# Refining a minibinder against a MaoC family dehydratase

The binder covers a surface of two parts on a MaoC family dehydratase from a Dehalococcoidia bacterium: a helical patch with hydrophobic side chains and an acidic rim, and the exposed edge of a β-sheet. The 65-residue minibinder lays its helix across the patch and pairs its third strand with the edge.

Target sequence: MLPAPGEELNLGRWVVDDEFVQEYLGAVEDSSPIYREVDAVPPLALAARALGALLEELSLPPGAIHGAQELDCRRMVRHGEEVSCIARPSRPMRRGDWQFVTFDFTLYGANDEPVVSGKSTVLIPG

Starting binder: MTVRVEARDRAGRTVDITRRAPPRVSDTAERFRYASRIEAEALRALRAGGDITMRVRFEPDLDAR

The two are predicted to dock like this:
């Protein structure tokens, strides 16, 4: 079941600490030291967590696939920051045998500062 | 799949990397793994601190089966 277009989905509040980052780097098999050198959370770690939380919140039909990913960081999130993630689905768009749904998400830092915006597109058969 | 990473530091230095992933990069985990490499490459090129703006995007090859 897809949420209504424009419906806000609260994907959680996360403390982005070393454990958060190391879990992601392990999953993508990345041993690069750069993220510690510049004290930056990998932007794609944030997108992966948002996508994972989104998929857990939704009951997508079998065969749904992740199509496109977009991420725009106004700044790098630093280790130890707490962020909250809100997502909103687009109206489904049918193309051939697929429905395209885009989920626009925003990560907010302290004082509701928007720090990251992104877009995850899911393709649903039928 | 095409991955593009754009980054800019406070001094105005920019990095813009575009790569086409091999065809075997097809599921979500593999797409993120591949894109993660390009993201790290961009950060290494700048080696700037937290005042980096960055845009990452990846999309499927529309001509794929």
């Amino acid at each position: 079941m897809l949420p209504a277009p424009g419906e806000e989905l609260n994907l959680g509040r996360w403390v982005v600490d070393d454990e958060f980052v190391q879990e992601y780097l392990g999953a993508v098999e990345d041993s690069s030291p750069i993220y510690r050198e510049v004290d930056a959370v990998p932007p794609l770690a944030l997108a992966a967590r948002a996508l994972g939380a989104l998929l857990e919140e939704l009951s997508l039909p079998p065969g749904a696939i992740h199509g496109a990913q977009e991420l725009d960081c106004r700044r790098m999130v630093r280790h130890g920051e707490e962020v909250s993630c809100i997502a909103r689905p687009s109206r489904p768009m049918r193309r051939g045998d697929w429905q395209f749904v885009t989920f626009d998400f925003t990560l907010y830092g302290a004082n509701d500062e928007p720090v990251v915006s992104g877009k995850s597109t899911v393709l649903i058969p039928g | 799949m095409t991955v593009r990473v754009e980054a800019r530091d406070r001094a105005g230095r920019t990095v813009d990397i575009t790569r086409r992933a091999p065809p075997r990069v097809s599921d979500t985990a593999e797409r993120f793994r591949y894109a993660s490499r390009i993201e790290a490459e961009a950060l290494r090129a700048l080696r700037a601190g937290g005042d980096i703006t960055m845009r990452v995007r990846f999309e499927p090859d529309l001509d794929a089966r």

All structures and binding outcomes here are computed, and none has been tested by experiment. Each candidate is compared with its parent, the best design so far, and its mutations carry forward only if predicted binding improves.

## Candidate 1: E39K/R44N

In the binder helix, E39 hydrogen-bonds to target Y35 and the L44 backbone, while R44 rests against target I34. Predicted binding is reduced. K39 forms a salt bridge with target D30 but loses the backbone bond, and N44 still touches I34. Lysine cannot replace glutamate as a hydrogen-bond acceptor, which may contribute, although neither mutation is tested alone.

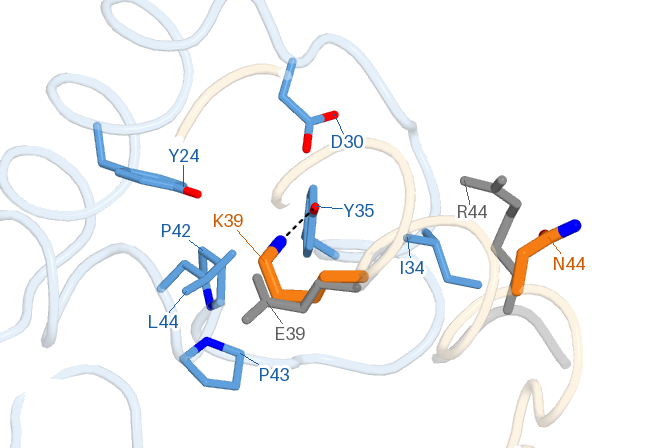
E39K/R44N near target D30, I34, Y35 and L44, with old side chains gray, new ones orange and target residues blue. The close-ups each come from a single predicted structure, whose polar contacts are dashed; the text follows the consensus of the predictions, so the two can differ.

## Candidate 2: F32W/V56I

Binder F32 projects from the helix into a pocket formed by target L44, A47, A48, L51 and Q69. On the binder strand, V56 also touches L44. Predicted binding is improved, and this candidate becomes the parent. W32 additionally reaches target H66, and I56 adds packing against target P43 and L71. The larger hydrophobic side chains probably fill the interface more completely.

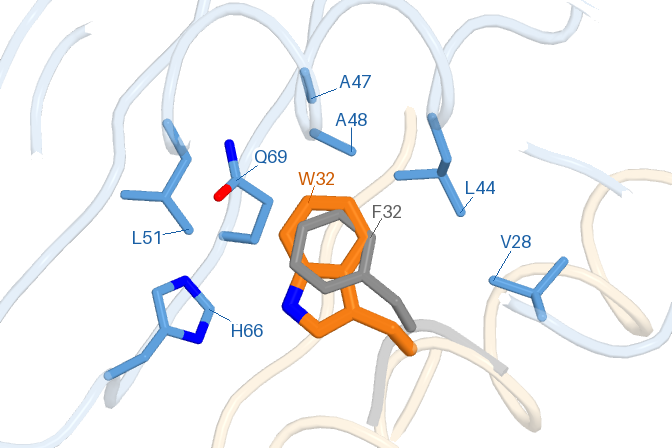
F32W among target L44, A47, A48, L51, H66 and Q69.

## Candidate 3: R33E/R44E

Two helix arginines reverse charge: R33, which pairs with target E29, and R44, which touches target I34. Predicted binding is essentially unchanged, so the parent stays. E33 now faces the like charge of E29, while E44 gains a hydrogen bond to target S32. The repulsion and the new bond may offset each other.

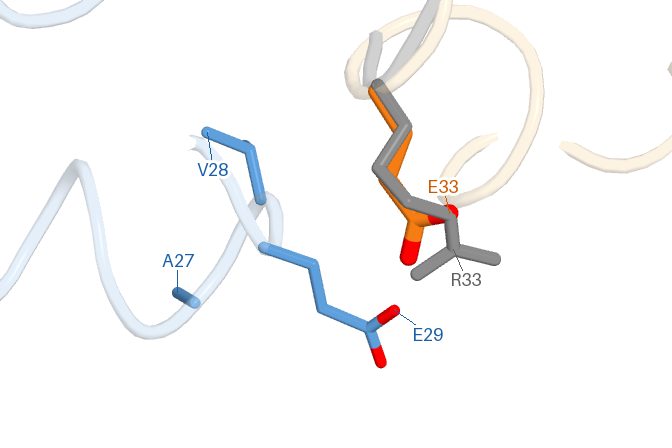
R33E beside target A27, V28 and E29.

## Candidate 4: W32M/R44H

Binder W32 spans the target pocket from L44 to H66, and binder R44 lies against target I34. The pair of mutations reduces predicted binding. H44 keeps the I34 contact, but M32 touches only target L44. A slender, flexible methionine probably leaves much of the pocket unfilled.

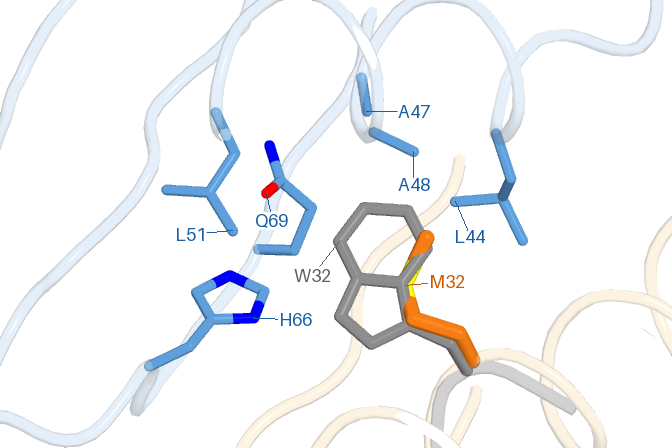
W32M with target L44, A47, A48, L51, H66 and Q69.

## Candidate 5: R44E/I52V

Binder R44 contacts target I34, and I52, early in the binder strand, meets target M76 through both side chain and backbone. Predicted binding improves, and both mutations are kept. V52 preserves the M76 contacts, E44 hydrogen-bonds to target S32, and binder R37 trades its bonds to the target backbone for a salt bridge with D30. These polar changes may explain the gain, though valine could also contribute.

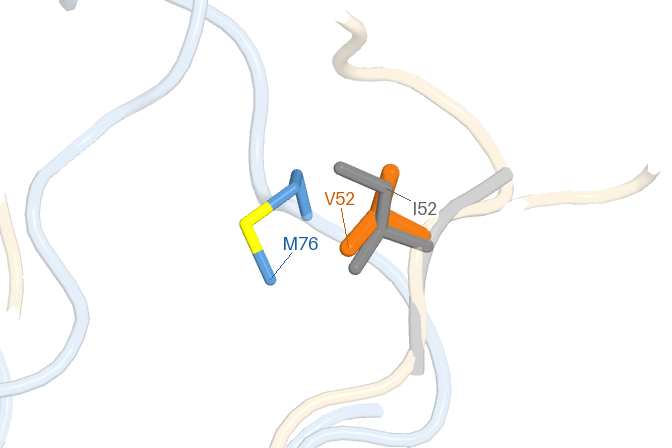
I52V next to target M76.

## Candidate 6: V25A/P60V

Both positions lie in binder loops, where V25 has no lasting target contact and P60 touches target G67. Predicted binding stays about the same, and neither mutation is retained. Unlike proline, valine has a backbone NH, and V60 forms a backbone hydrogen bond with G67. The added bond brings no evident benefit, perhaps because proline's rigidity is lost.

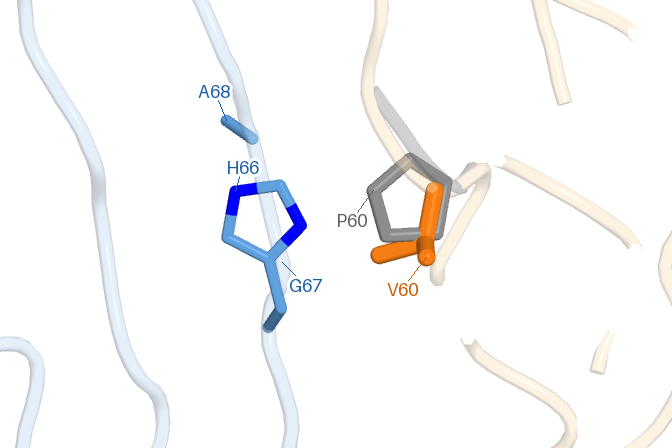
P60V alongside target H66, G67 and A68.

## Candidate 7: R31Q/R55S

R31 on the binder helix hydrogen-bonds to the backbone of target H66, and R55 on the strand forms a salt bridge with target D72. There is no appreciable change in predicted binding. Q31 loses steady contact with the target, while S55 hydrogen-bonds to D72. Neither arginine appears essential in this parent.

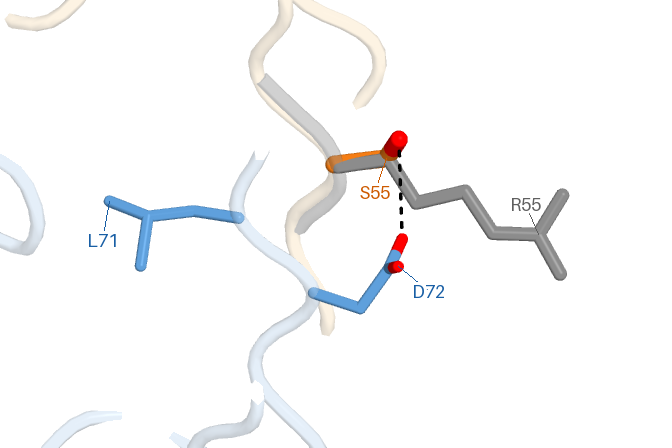
R55S near target L71 and D72.

## Candidate 8: I56K/L62Y

Binder I56 nestles against target P43, L44 and L71, whereas loop residue L62 makes no consistent contact. Predicted binding is reduced. K56 keeps its backbone pairing but loses packing with P43 and L71, and Y62 reaches target I65 and L123. The cost of placing a charge among hydrophobic groups probably outweighs anything the tyrosine adds.

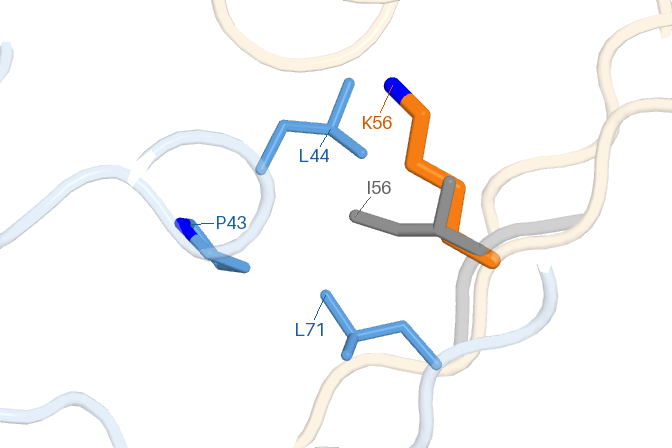
I56K among target P43, L44 and L71.

## Candidate 9: P23V/T28I

Binder P23 sits in a loop with no regular target partner, and T28 in the helix only grazes target H66. The result is improved predicted binding and a new parent. I28 packs against H66, plausibly because its larger nonpolar side chain better covers the histidine. V23 still makes no steady contact, but an effect on loop shape cannot be excluded.

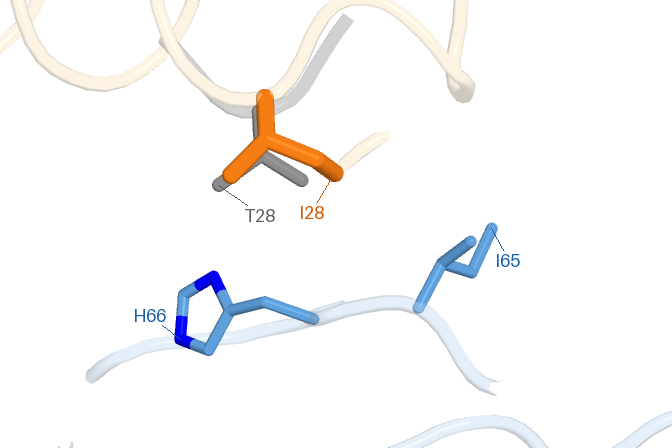
T28I beside target I65 and H66.

## Candidate 10: E44S/G50I

Binder E44 engages target S32 and I34, and loop residue G50 pairs with the backbone of target M76. These mutations reduce predicted binding. S44 scarcely reaches either partner. I50 adds packing with target M76 and R78, but binder V52 loses its backbone bond to M76. Serine may be too short, and replacing flexible glycine may strain the entry to the strand.

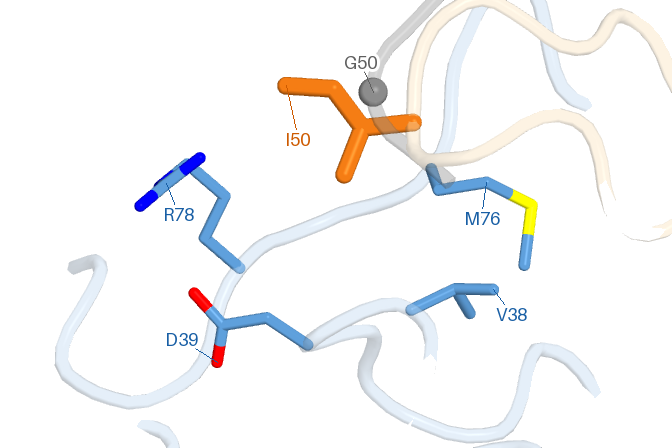
G50I with target V38, D39, M76 and R78.

## Candidate 11: V25L/R55S

In the parent, loop residue V25 brushes target I65, and strand residue R55 leans on target D72. Predicted binding is effectively unchanged. L25 reaches target W98 and L123, S55 hydrogen-bonds to D72, and binder R57 forms salt bridges with target E70 and D72. Binder I28 shifts from target H66 to I65. The contacts do not explain why these additions yield no net gain.

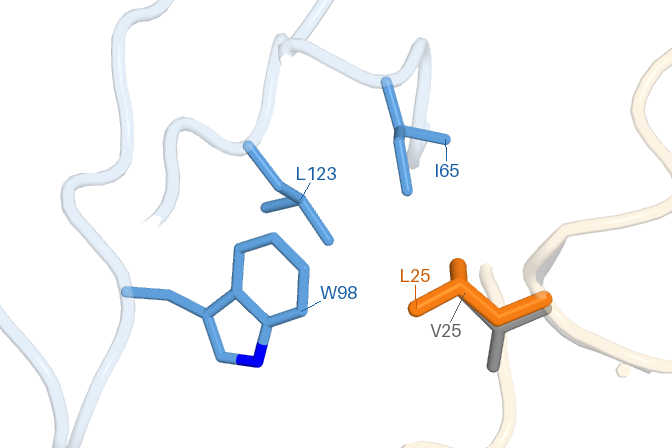
V25L near target I65, W98 and L123.

## Candidate 12: E39A/L62E

Binder E39 lies against target P42, P43 and L44 and hydrogen-bonds to Y35 and the L44 backbone. Binder L62 now touches target F100. Predicted binding holds roughly level, and the parent stays. A39 makes only glancing contact with Y35, and E62 leaves F100. The glutamate's bonds may do little more than repay the cost of removing its charge from water.

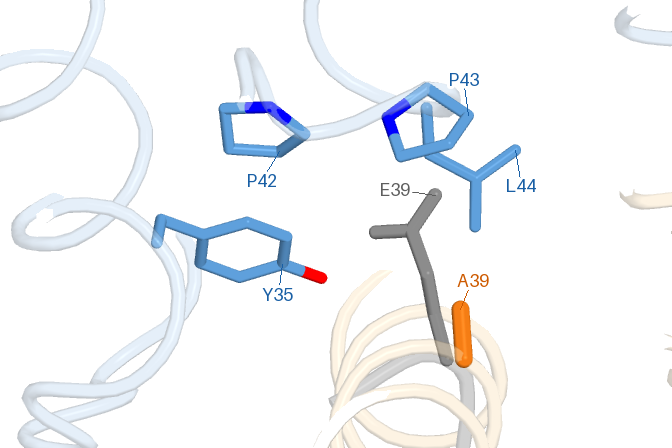
E39A facing target Y35, P42, P43 and L44.

## Candidate 13: R33I/F58L

Binder R33 covers target V28 and forms a salt bridge with E29, while F58 on the binder strand packs against target L44, H66 and Q69. Predicted binding is sharply reduced. I33 makes no stable contact, and L58 no longer reaches H66. Since candidate 3 tolerates losing the salt bridge, the missing aromatic ring or the lost V28 packing is the likelier cause.

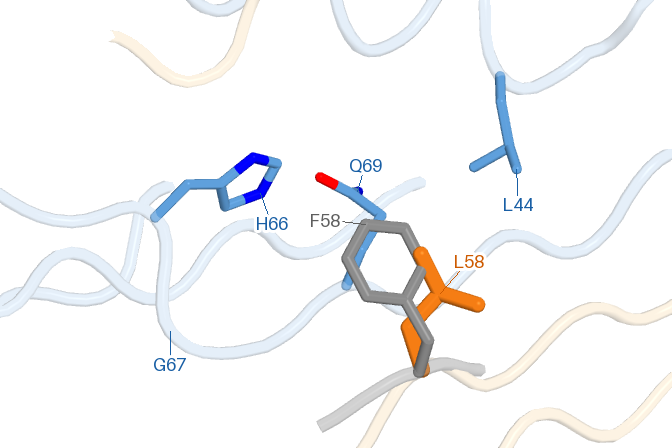
F58L with target L44, H66, G67 and Q69.

## Candidate 14: W32Y/E44Y

Binder W32 occupies the pocket and, in this parent, hydrogen-bonds to target H66. Binder E44 bonds to target S32. A large reduction in predicted binding follows. Y32 remains in the pocket and bonds to target Q69 but loses H66. Y44 touches target P33 and I34 without the S32 bond, and binder R47 loses its salt bridge to target E37. Both tyrosines may place their polar groups less suitably than the residues they replace.

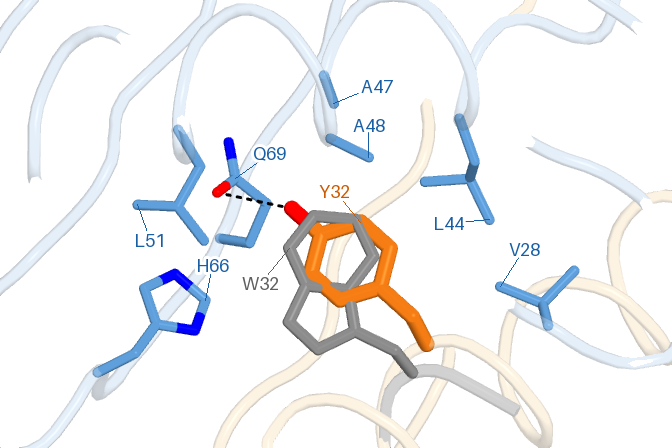
W32Y among target L44, A47, A48, L51, H66 and Q69.

## Candidate 15: E44Q/P60V

Binder E44 contacts target S32 and I34, and binder P60 rests on target G67. Predicted binding is greatly reduced. Q44 loses the S32 bond. V60 again bonds to G67, but binder R31 and W32 lose their bonds to target G67 and H66, respectively. The tolerance of P60V in candidate 6 points toward E44Q, although the parent differs and the disturbance near H66 may also matter.

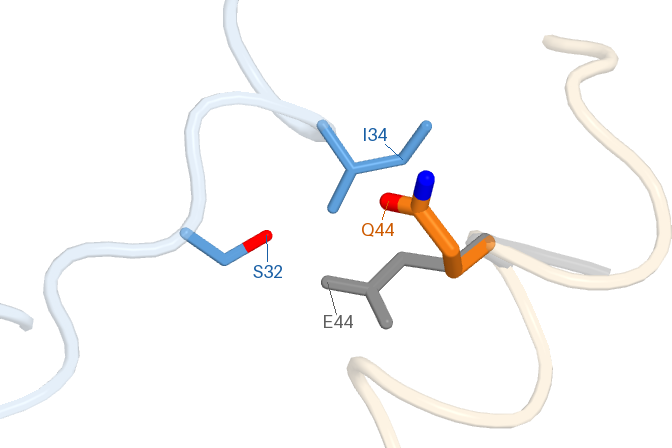
E44Q beside target S32 and I34.

## Candidate 16: M54Y/A64D

M54 on the binder strand packs against target P43 and C73, while A64, near the binder's C terminus, has no steady partner. Predicted binding is improved, making this the new parent. Y54 keeps the same partners and D64 remains free. Binder W32 regains target L51, and binder E39 loses its bond to target Y35. The rigid ring may fit better than methionine, but the contacts offer no clear explanation.

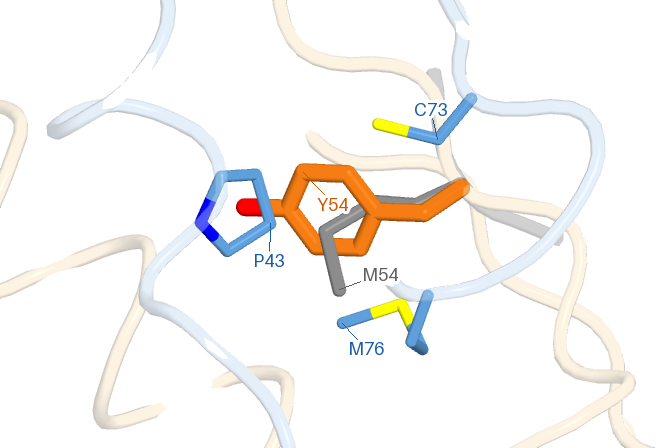
M54Y near target P43, C73 and M76.

## Candidate 17: E39Y/A48I

Binder E39 still bonds to the backbone of target L44, and loop residue A48 lightly touches target V38. Together the mutations strongly reduce predicted binding. Y39 packs against target Y35, P42 and P43 but loses L44, while I48 gains nothing. Binder L43 and G50 both lose contacts with target M76. Since alanine is tolerated at position 39, added bulk is a more plausible cause than the missing glutamate.

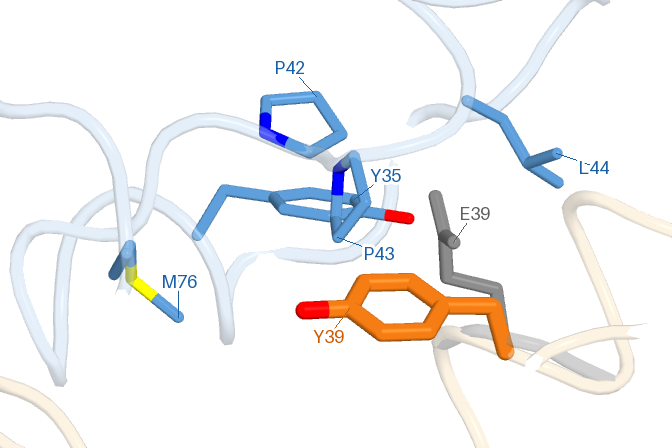
E39Y with target Y35, P42, P43, L44 and M76.

## Candidate 18: I56N/P60L

Binder I56 packs against target L44, and binder P60 against target G67. Predicted binding is much reduced. N56 keeps the same partners and L60 adds a backbone bond to G67, yet binder R31 and W32 lose their bonds to target G67 and H66. As with lysine earlier, a polar group probably suits the hydrophobic surroundings of position 56 poorly, though the loop mutation may share responsibility.

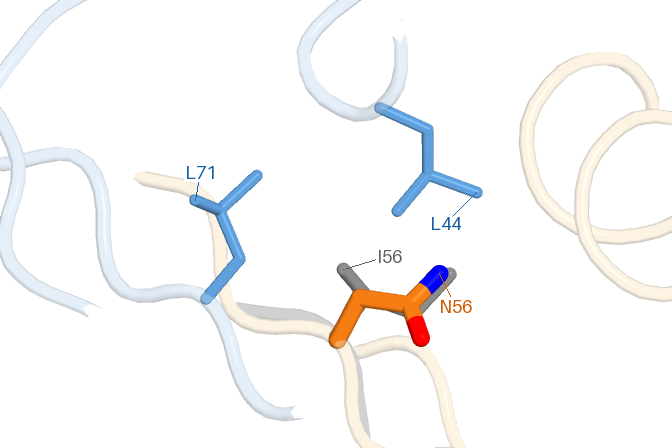
I56N beside target L44 and L71.

## The resulting design

The best design is candidate 16, which carries P23V/T28I/F32W/R44E/I52V/M54Y/V56I/A64D. Its predicted binding is greatly improved over the starting binder, and its interface is modelled with confidence.

Final binder: MTVRVEARDRAGRTVDITRRAPVRVSDIAERWRYASRIEAEALEALRAGGDVTYRIRFEPDLDDR

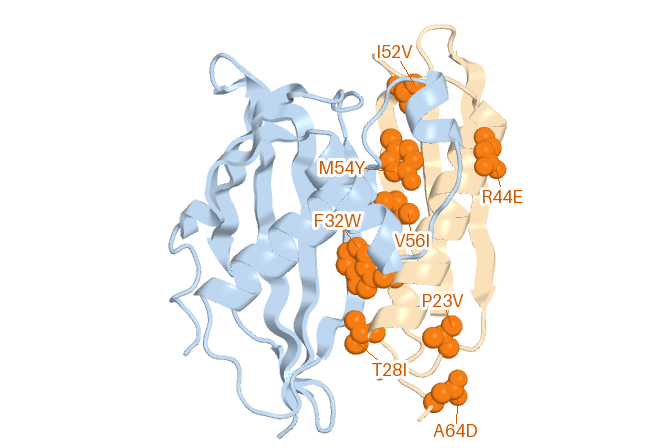
The final complex, with the target pale blue, the binder pale orange and side chains that differ from the start as orange spheres.

## What this target wants from a binder

The predictions favor a hydrophobic core around target L44, supported by backbone pairing with target Q69, L71, C73 and M76. Because mutations come in pairs, preferences at single positions are inferences. In the binder, the core is best served by tryptophan at 32, isoleucine at 56 and phenylalanine at 58, with isoleucine at 28 and tyrosine at 54 alongside. At the rim, the predictions favor glutamate at binder position 44, the only residue tried there that hydrogen-bonds to target S32.

Binder positions 25, 31 and 55 appear permissive, and extra loop contacts alone promise little. The changes to avoid are those that accompany reduced predicted binding: smaller side chains at 32 or 58, polar or charged ones at 56, lysine or tyrosine at 39, isoleucine in place of glycine at 50, and loss of the glutamate at 44.